# Reading substitutions in a nanobody against a Synechococcus nucleotidyltransferase domain protein

Target, a nucleotidyltransferase domain protein from unclassified Synechococcus: MEPSLERPDQIYLFGSRARGDWDGLSDTDLLVVAANKHLAETWADQVLDSGLAEDVIGLDREAWAQLPKSTSVVWRNAAKVAIPLLAERP

Starting nanobody, numbered sequentially like the target rather than by an antibody scheme: QVQLVESGGGLVQAGGSLRLSCAASESISSLDVMGWFRQAPGPEREFVATITVRSGRTYYRNSVKGRFTISRDNAKNTVYLQMNNMKPEDTAVYYCAAVRVFGPRSPEFYDYWGQGTQVTVSS

Computed backbone of the complex, before any changes:
């Protein structure tokens, strides 16, 4: 059993709600950032199971840091509009 | 660069079954998620099913739950979609897709795509 952590590094709102263009739960997209791929998968799966969003993406710290340099416009835009939902760690 | 090749599409009668395969040009262990999307007449590709390569967790669009099963064979670098009790609304071009991040269900987040295989369900 993997050890429990109190939270991921961050959960971001992106998609239509981050753009201020929401019209229901089907447009709620969340992006979870965690220390490594295993934790990112674990936290993203738990967030998906909670029913907060229909689409939950998990990234480790390196993947998150690389999004502004992605060749994909979609990934660069996700990084640009993402709104953090958790308080920053000191 | 990962290349994905779909096979197994074709014509099937309503109530019938079909199995799609997606072979990757390299080890699928380098990917986080593989899955299937489909496009009926119209502009939008829709999520069908995905599998997390590392853990084997599966996710399905609600309309296919209980009828479709996604699976993987890491030794063959292949992902399968078993489609049972097929209905005319399943008619579409089915695309295999893959990405190196966990969880996305929207097609615009997938980096690698196959060419598509036609599936037609007749009454």
């Amino acid at each position: 059993m993997e050890p429990s952590l109190e939270r991921p590094d961050q959960i971001y709102l992106f998609g239509s709600r981050a753009r201020g263009d929401w019209d229901g739960l089907s447009d709620t997209d969340l992006l979870v950032v965690a220390a490594n791929k295993h934790l990112a998968e674990t936290w993203a799966d738990q967030v998906l199971d909670s029913g907060l969003a229909e689409d939950v993406i998990g990234l480790d710290r390196e993947a998150w840091a690389q999004l502004p340099k992605s060749t994909s416009v979609v990934w660069r835009n996700a990084a640009k509009v993402a709104i953090p939902l958790l308080a920053e760690r000191p | 660069q990962v290349q994905l090749v779909e096979s197994g599409g074709g014509l099937v009668q309503a109530g019938g079954s079909l199995r799609l395969s997606c072979a990757a040009s390299e080890s699928i262990s380098s990917l986080d998620v593989m899955g299937w999307f489909r496009q009926a007449p119209g502009p939008e590709r829709e999520f069908v099913a995905t599998i997390t390569v590392r853990s084997g967790r599966t996710y399905y669009r609600n309309s296919v739950k209980g009828r479709f099963t996604i699976s993987r064979d890491n030794a063959k670098n292949t992902v399968y979609l078993q489609m049972n009790n097929m209905k005319p609304e399943d008619t579409a071009v089915y695309y295999c897709a893959a990405v190196r991040v966990f969880g996305p269900r929207s097609p615009e987040f997938y980096d690698y795509w196959g060419q598509g295989t036609q599936v037609t369900v007749s009454s």

Every structure here, and every gain, loss or tie, is a computational estimate rather than a measurement.

## F109Y

Phe109, in the binder's CDR3, packs against the target's Phe14, Ile57, Val74 and Trp75, and its backbone hydrogen-bonds to Trp75. Is F109Y deleterious to binding?

Prediction: No, it is neutral. Tyrosine keeps the packing and hydrogen-bonds to the target's Asp29, but the bond to Trp75 goes, perhaps cancelling the gain. The starting design remains the current lead.

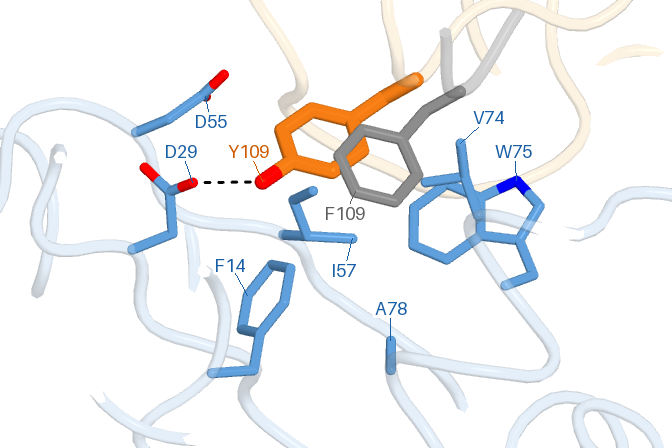
F109Y among the target's Phe14, Asp29, Ile57, Val74 and Trp75, with the old side chain gray, the new one orange and target residues blue. Only one of the repeated predictions is pictured each time, with dashes for its possible hydrogen bonds; the description keeps to bonds found in a majority of the models.

## Y59L

In CDR2, Tyr59 hydrogen-bonds to the target's Asp45 and rests on Leu48. Should the Y59L design be considered a downgrade from the current lead?

Prediction: No, essentially a lateral move, and it is not kept. Leucine retains the Leu48 contact without the hydrogen bond, suggesting that this bond is dispensable.

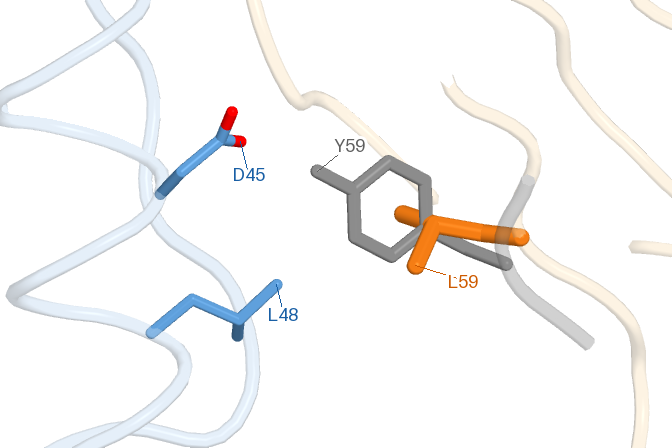
Y59L beside the target's Asp45 and Leu48.

## S55N+R57H+R105I+D111F

CDR2's Ser55 hydrogen-bonds to the target's Glu41, and Arg57 forms a salt bridge with Asp45. In CDR3, the Arg105 backbone bonds to the target's Asp55, while Asp111 grazes Trp75. Is this design an improvement or a regression?

Prediction: A large regression, with no reliable binding pose. Removing arginines that face an acidic surface is a plausible cause, but no single substitution can be blamed.

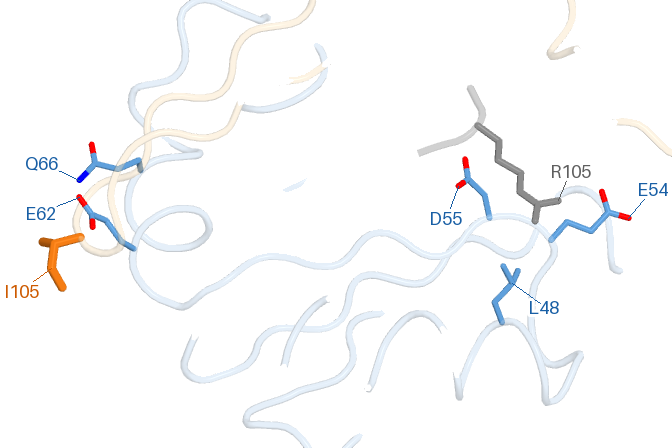
R105I overlaid on the lead's pose, near the target's Leu48, Glu54 and Asp55.

## V101L

Val101 of CDR3 sits against the target's hydrophobic Ile57, Leu59 and Trp75. Would V101L be expected to raise or lower binding?

Prediction: Lower it sharply, most likely. The complex can no longer be modelled with confidence. Leucine is also hydrophobic, so its longer reach may be too much for this space.

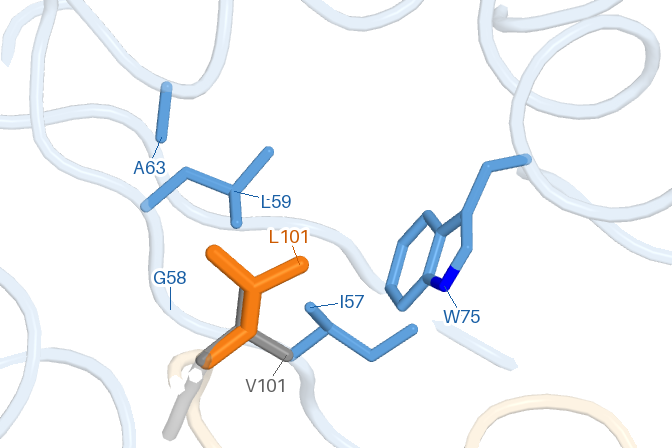
V101L with the target's Ile57, Leu59 and Trp75.

## D32I+G103K+R105H+E108V

CDR1's Asp32 forms a salt bridge with the target's Lys37. In CDR3, Gly103 skims target residues Asp55 to Ile57, the Arg105 backbone bonds to Asp55, and Glu108 leans on Val74. Does this design gain or lose affinity?

Prediction: It loses a great deal, and its placement is uncertain. The missing salt bridge or the bulk added at 103 could contribute, but the effects cannot be separated.

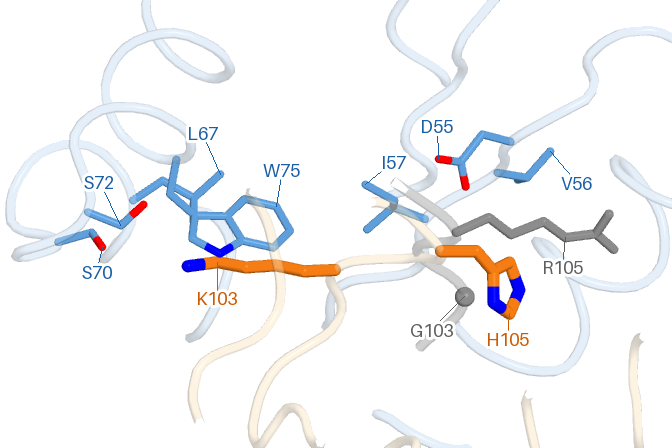
R105H and G103K overlaid on the lead's pose, near the target's Asp55, Val56, Ile57 and Trp75.

## P104K

Pro104, in CDR3, lies against the target's Ile57. Which label fits P104K: beneficial, detrimental or neutral?

Prediction: Detrimental, and no trustworthy pose emerges. Proline restricts the backbone, so a flexible lysine may leave the loop less well shaped for the target.

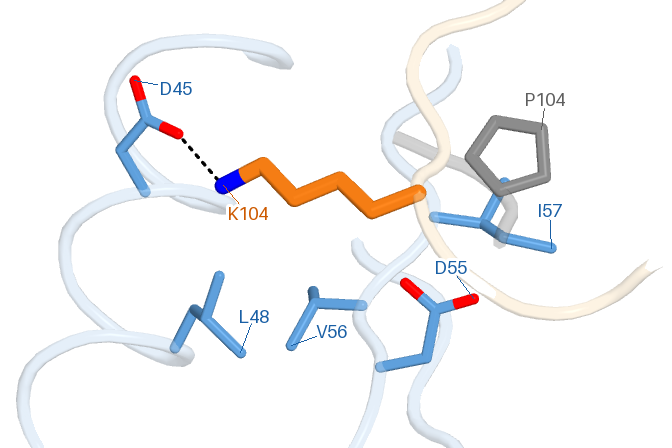
P104K near the target's Leu48, Asp55 and Ile57.

## D32E+R54K+F102L+G103A

The binder's Asp32 and Arg54 form salt bridges with the target's Lys37 and Glu41, respectively. CDR3's Phe102 packs on the target's Glu41, Ala44, Asp45 and Gly58, bonding backbone to backbone with Gly58, while Gly103 makes only glancing contact. Are these substitutions deleterious?

Prediction: Yes, deleterious. The binder shifts, Glu32 and Lys54 find no stable partners, and Leu102 moves to the target's Ile57 and Trp75. Conserving charge and hydrophobicity apparently does not guarantee the same fit, though the responsible substitution is unknown.

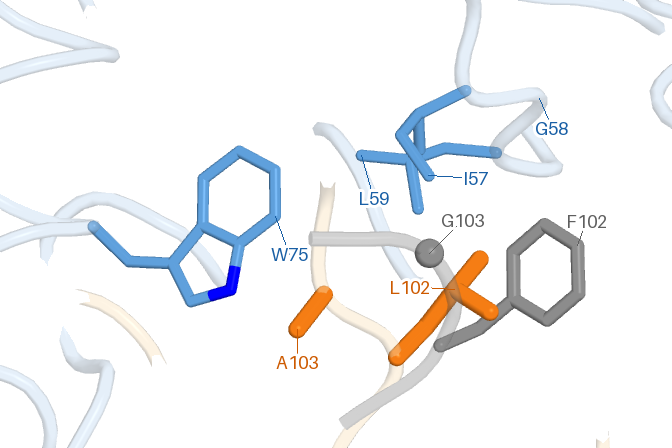
F102L and G103A, with the old binder overlaid on the new pose, by the target's Ile57, Gly58, Leu59 and Trp75.

## S106P

CDR3's Ser106 hydrogen-bonds to the target's Asp55 through both backbone and side chain. Is S106P a downgrade from the current lead?

Prediction: No, an upgrade, and it becomes the current lead. Proline gives up those bonds and packs against Asp55, while the binder's Arg105 gains a salt bridge to that aspartate. A stiffer loop may position the arginine better.

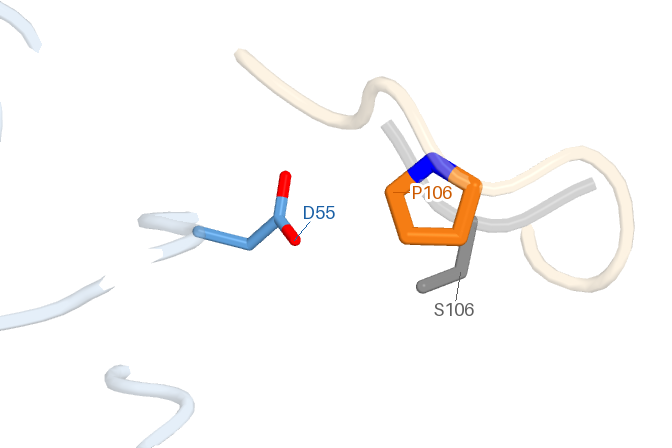
S106P beside the target's Asp55.

## E108V

The binder's Glu108 rests on the target's Val74. In terms of binding, is E108V an improvement or a regression?

Prediction: A severe regression, leaving no dependable pose. Although the neighbor is hydrophobic, a short, branched side chain may suit this loop position less than a long, polar one. The contacts do not settle the cause.

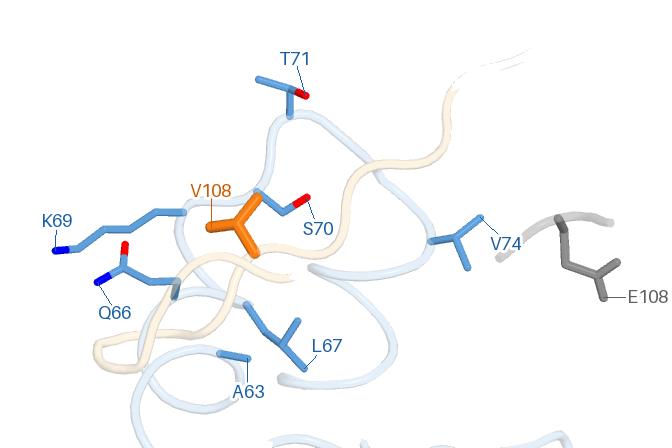
E108V overlaid on the lead's pose, near the target's Lys69, Ser70, Thr71 and Val74.

## E108K

The same Glu108, against the target's Val74, now has its charge reversed. Would E108K raise or lower binding?

Prediction: Neither; binding is likely unchanged, and the lead stands. Lysine only brushes the target's Asp29 and Val74. With valine costly and either charge tolerated, length and polarity seem to matter more than sign.

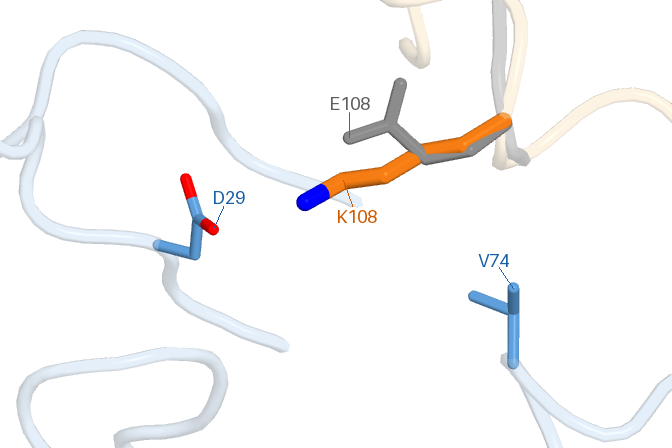
E108K with the target's Asp29 and Val74.

## G103T+P106S+E108K+F109Y

In the current lead's CDR3, Gly103 grazes the target's Val56, Pro106 packs on Asp55, Glu108 on Val74, and Phe109 on the hydrophobic patch around Trp75. Does this design gain or lose affinity?

Prediction: It gains, and becomes the current lead, with serine back at 106. Thr103 and Ser106 hydrogen-bond to the target's Asp55, Lys108 forms salt bridges with Asp27 and Asp29, and Tyr109 bonds to Asp29. The binder's Arg57 also gains a salt bridge to Glu41.

Donors and positive charge plausibly complement these acids. E108K and F109Y were each neutral alone and G103T is not isolated, so the credit belongs to the set.

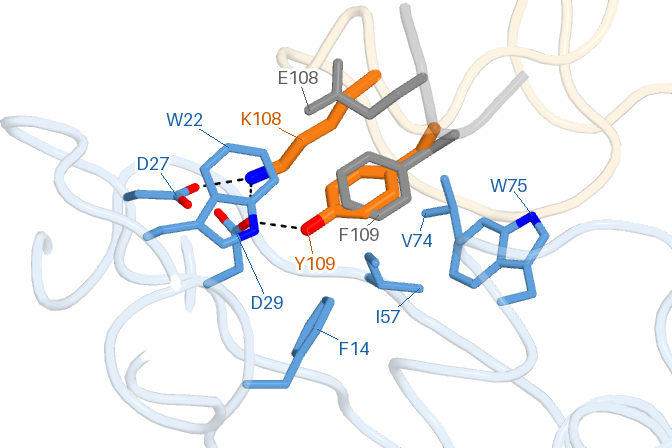
F109Y and E108K among the target's Phe14, Asp27, Asp29, Val74 and Trp75.

## S55L+R100P+F102Y+P104K

The binder's Ser55 hydrogen-bonds to the target's Glu41, and the backbone of CDR3's Arg100 to Lys37. Phe102 lies between the target's Glu41–Asp45 helix and Gly58, and Pro104 touches Asp55. Is this combination beneficial, detrimental or neutral?

Prediction: Strongly detrimental. Tyr102 keeps its packing and adds a bond to the target's Asp45, and Lys104 reaches Leu48, but Leu55 and Pro100 lose their predecessors' hydrogen bonds. Those losses may contribute, as may P104K, which was unfavorable alone.

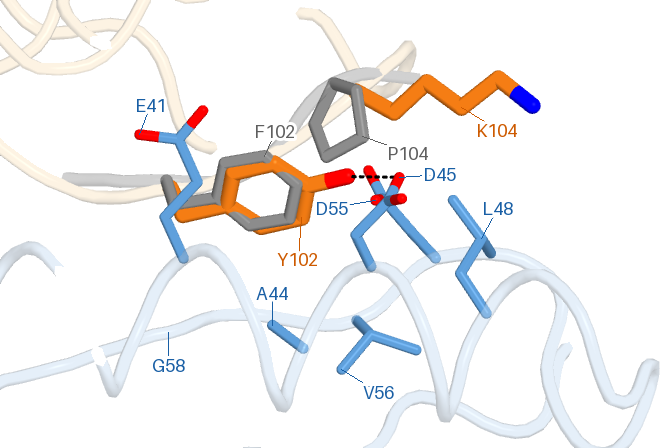
F102Y and P104K with the target's Glu41, Asp45, Leu48, Asp55 and Gly58.

## S55Y+Y59F+F102L+R105Q

The binder's Ser55 and Tyr59 hydrogen-bond to the target's Glu41 and Asp45, respectively. Phe102 spans that helix and Gly58, and Arg105 contacts the target's Leu48 and Asp55. Is this set deleterious?

Prediction: Yes, severely, and the binder has no well-defined position. Y59L suggested that the hydroxyl at 59 is expendable, so suspicion falls more on the other substitutions, without singling one out.

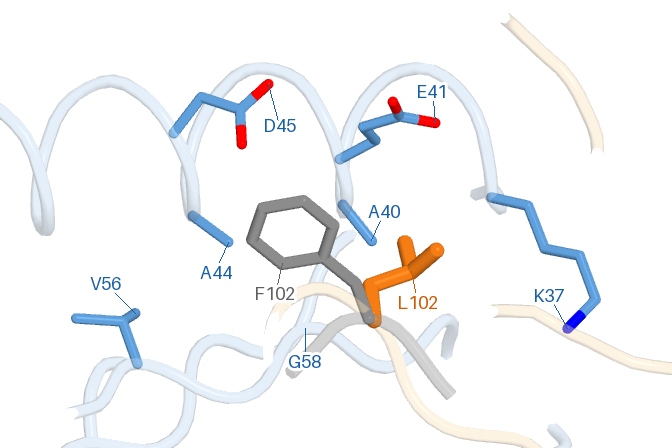
F102L near the target's Lys37, Glu41, Ala44, Asp45 and Gly58.

## V101A

The binder's Val101 now packs against the target's Leu59 and Trp75. Should V101A be considered a downgrade?

Prediction: No, a lateral move, and valine stays. Alanine keeps the Trp75 contact but loses Leu59, while neighboring binder residues pick up packing and Arg57 loses its bridge to the target's Glu41. Together with V101L, this suggests a site that tolerates shrinking better than growth.

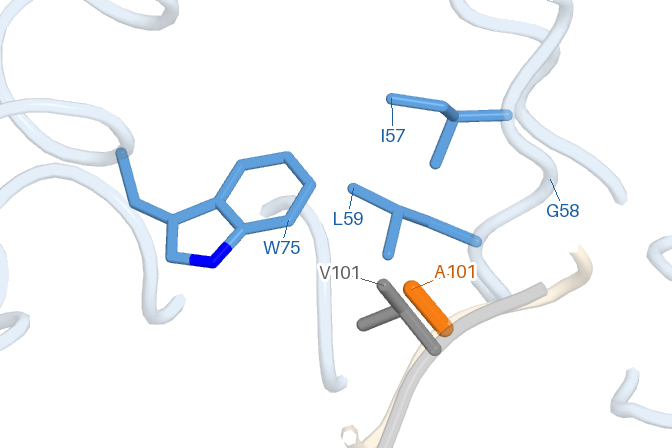
V101A with the target's Ile57, Leu59 and Trp75.

## D32Y+R54Y+F102L+D111S

The binder's Asp32 pairs with the target's Lys37, while Arg54 pairs with Glu41 but sits near the like-charged Lys37. Phe102 packs on the helix and Gly58, and Asp111 grazes Trp75. Is this design an improvement or a regression?

Prediction: A large regression. Both tyrosines pack on the target's Lys37 and find new hydrogen bonds, but the salt bridges at those positions vanish. Leu102 holds Gly58 yet loses Glu41, Ala44 and Asp45, and Ser111 remains peripheral. The new contacts apparently cannot replace the lost charge pairing and ring packing.

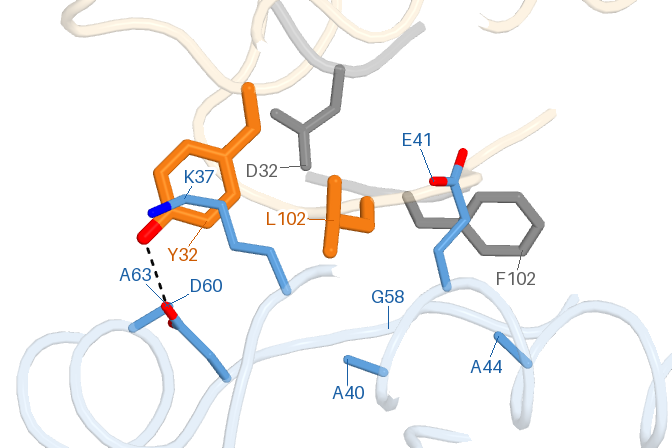
F102L and D32Y with the target's Lys37, Glu41, Gly58, Asp60 and Ala63.

## L31F

CDR1's Leu31 makes no lasting contact with the target. Would L31F be expected to raise or lower binding?

Prediction: Neither, most likely, so the lead is unchanged. Phenylalanine also fails to engage the target, which probably explains why its extra surface brings nothing.

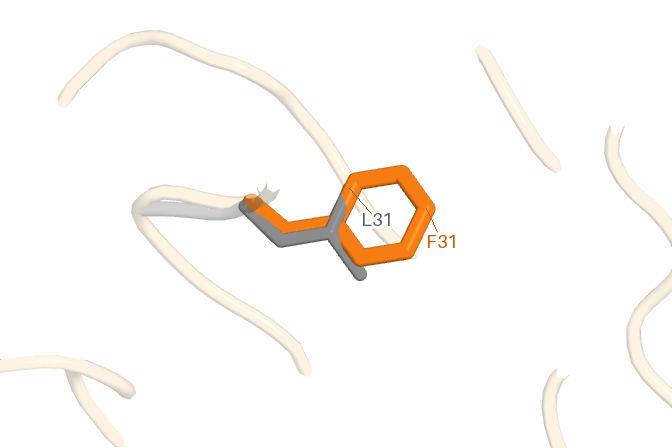
L31F, with no target residue close enough to be drawn.

## T103V

The binder's Thr103 hydrogen-bonds to the target's Asp55. Does T103V, which replaces the hydroxyl with a methyl group, gain or lose affinity?

Prediction: It gains, becoming the current lead. Valine trades that bond for packing on the target's Ile57 and Trp75, and the binder's Pro104 picks up Leu48. Lys108 loses its bridge to the target's Asp27. Covering hydrophobic surface is probably worth more here than the polar contact.

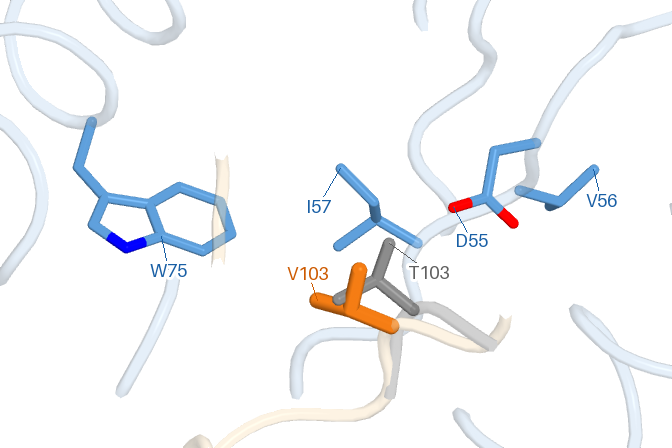
T103V among the target's Asp55, Val56, Ile57 and Trp75.

## P104N

The binder's Pro104 now packs on the target's Leu48 and Asp55. Is P104N beneficial, detrimental or neutral?

Prediction: Detrimental, so proline stays. Asparagine keeps only Leu48, and the binder's Phe102, Arg105 and Ser106 each lose some packing. As with lysine, the likely cost is a loop that holds its shape less well.

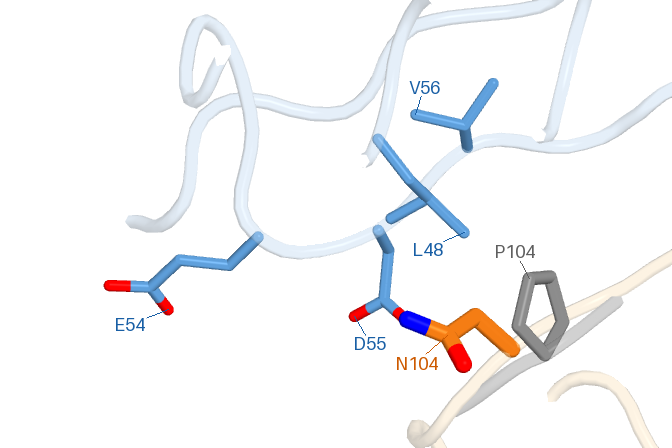
P104N near the target's Leu48, Glu54, Asp55 and Val56.

## What this target wants

The best design carries G103V+E108K+F109Y relative to the start. It is predicted to bind far better, with a confidently modelled interface.

Final sequence: QVQLVESGGGLVQAGGSLRLSCAASESISSLDVMGWFRQAPGPEREFVATITVRSGRTYYRNSVKGRFTISRDNAKNTVYLQMNNMKPEDTAVYYCAAVRVFVPRSPKYYDYWGQGTQVTVSS

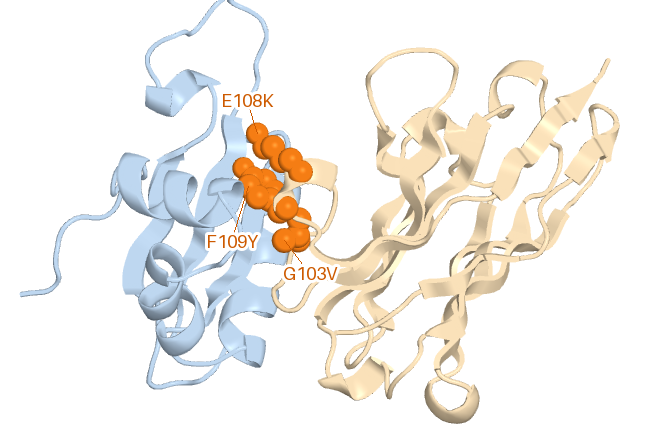
The whole final complex, with the target pale blue, the binder pale orange and the side chains that differ from the start as orange spheres.

The predictions favor a CDR3 that covers the target's hydrophobic Phe14, Ile57, Leu59, Val74 and Trp75, using a small side chain at binder position 101, valine at 103 and an aromatic ring at 109. Proline is preferred at 104. Phe102 links the target's helix to Gly58, and every design replacing it fares worse, although it is never changed alone.

Around that core, the predictions favor partners for the target's charges. The binder's Ser55, Arg57 and Tyr59 meet Glu41 and Asp45, though leucine also serves at 59. Arg105 and Ser106 engage the target's Asp55, with proline also workable at 106. Lys108 and Tyr109 meet the target's Asp29, and Asp32 pairs with Lys37.

The models argue against leucine at binder position 101, lysine or asparagine at 104, valine at 108, and combinations that strip away several polar contacts at once.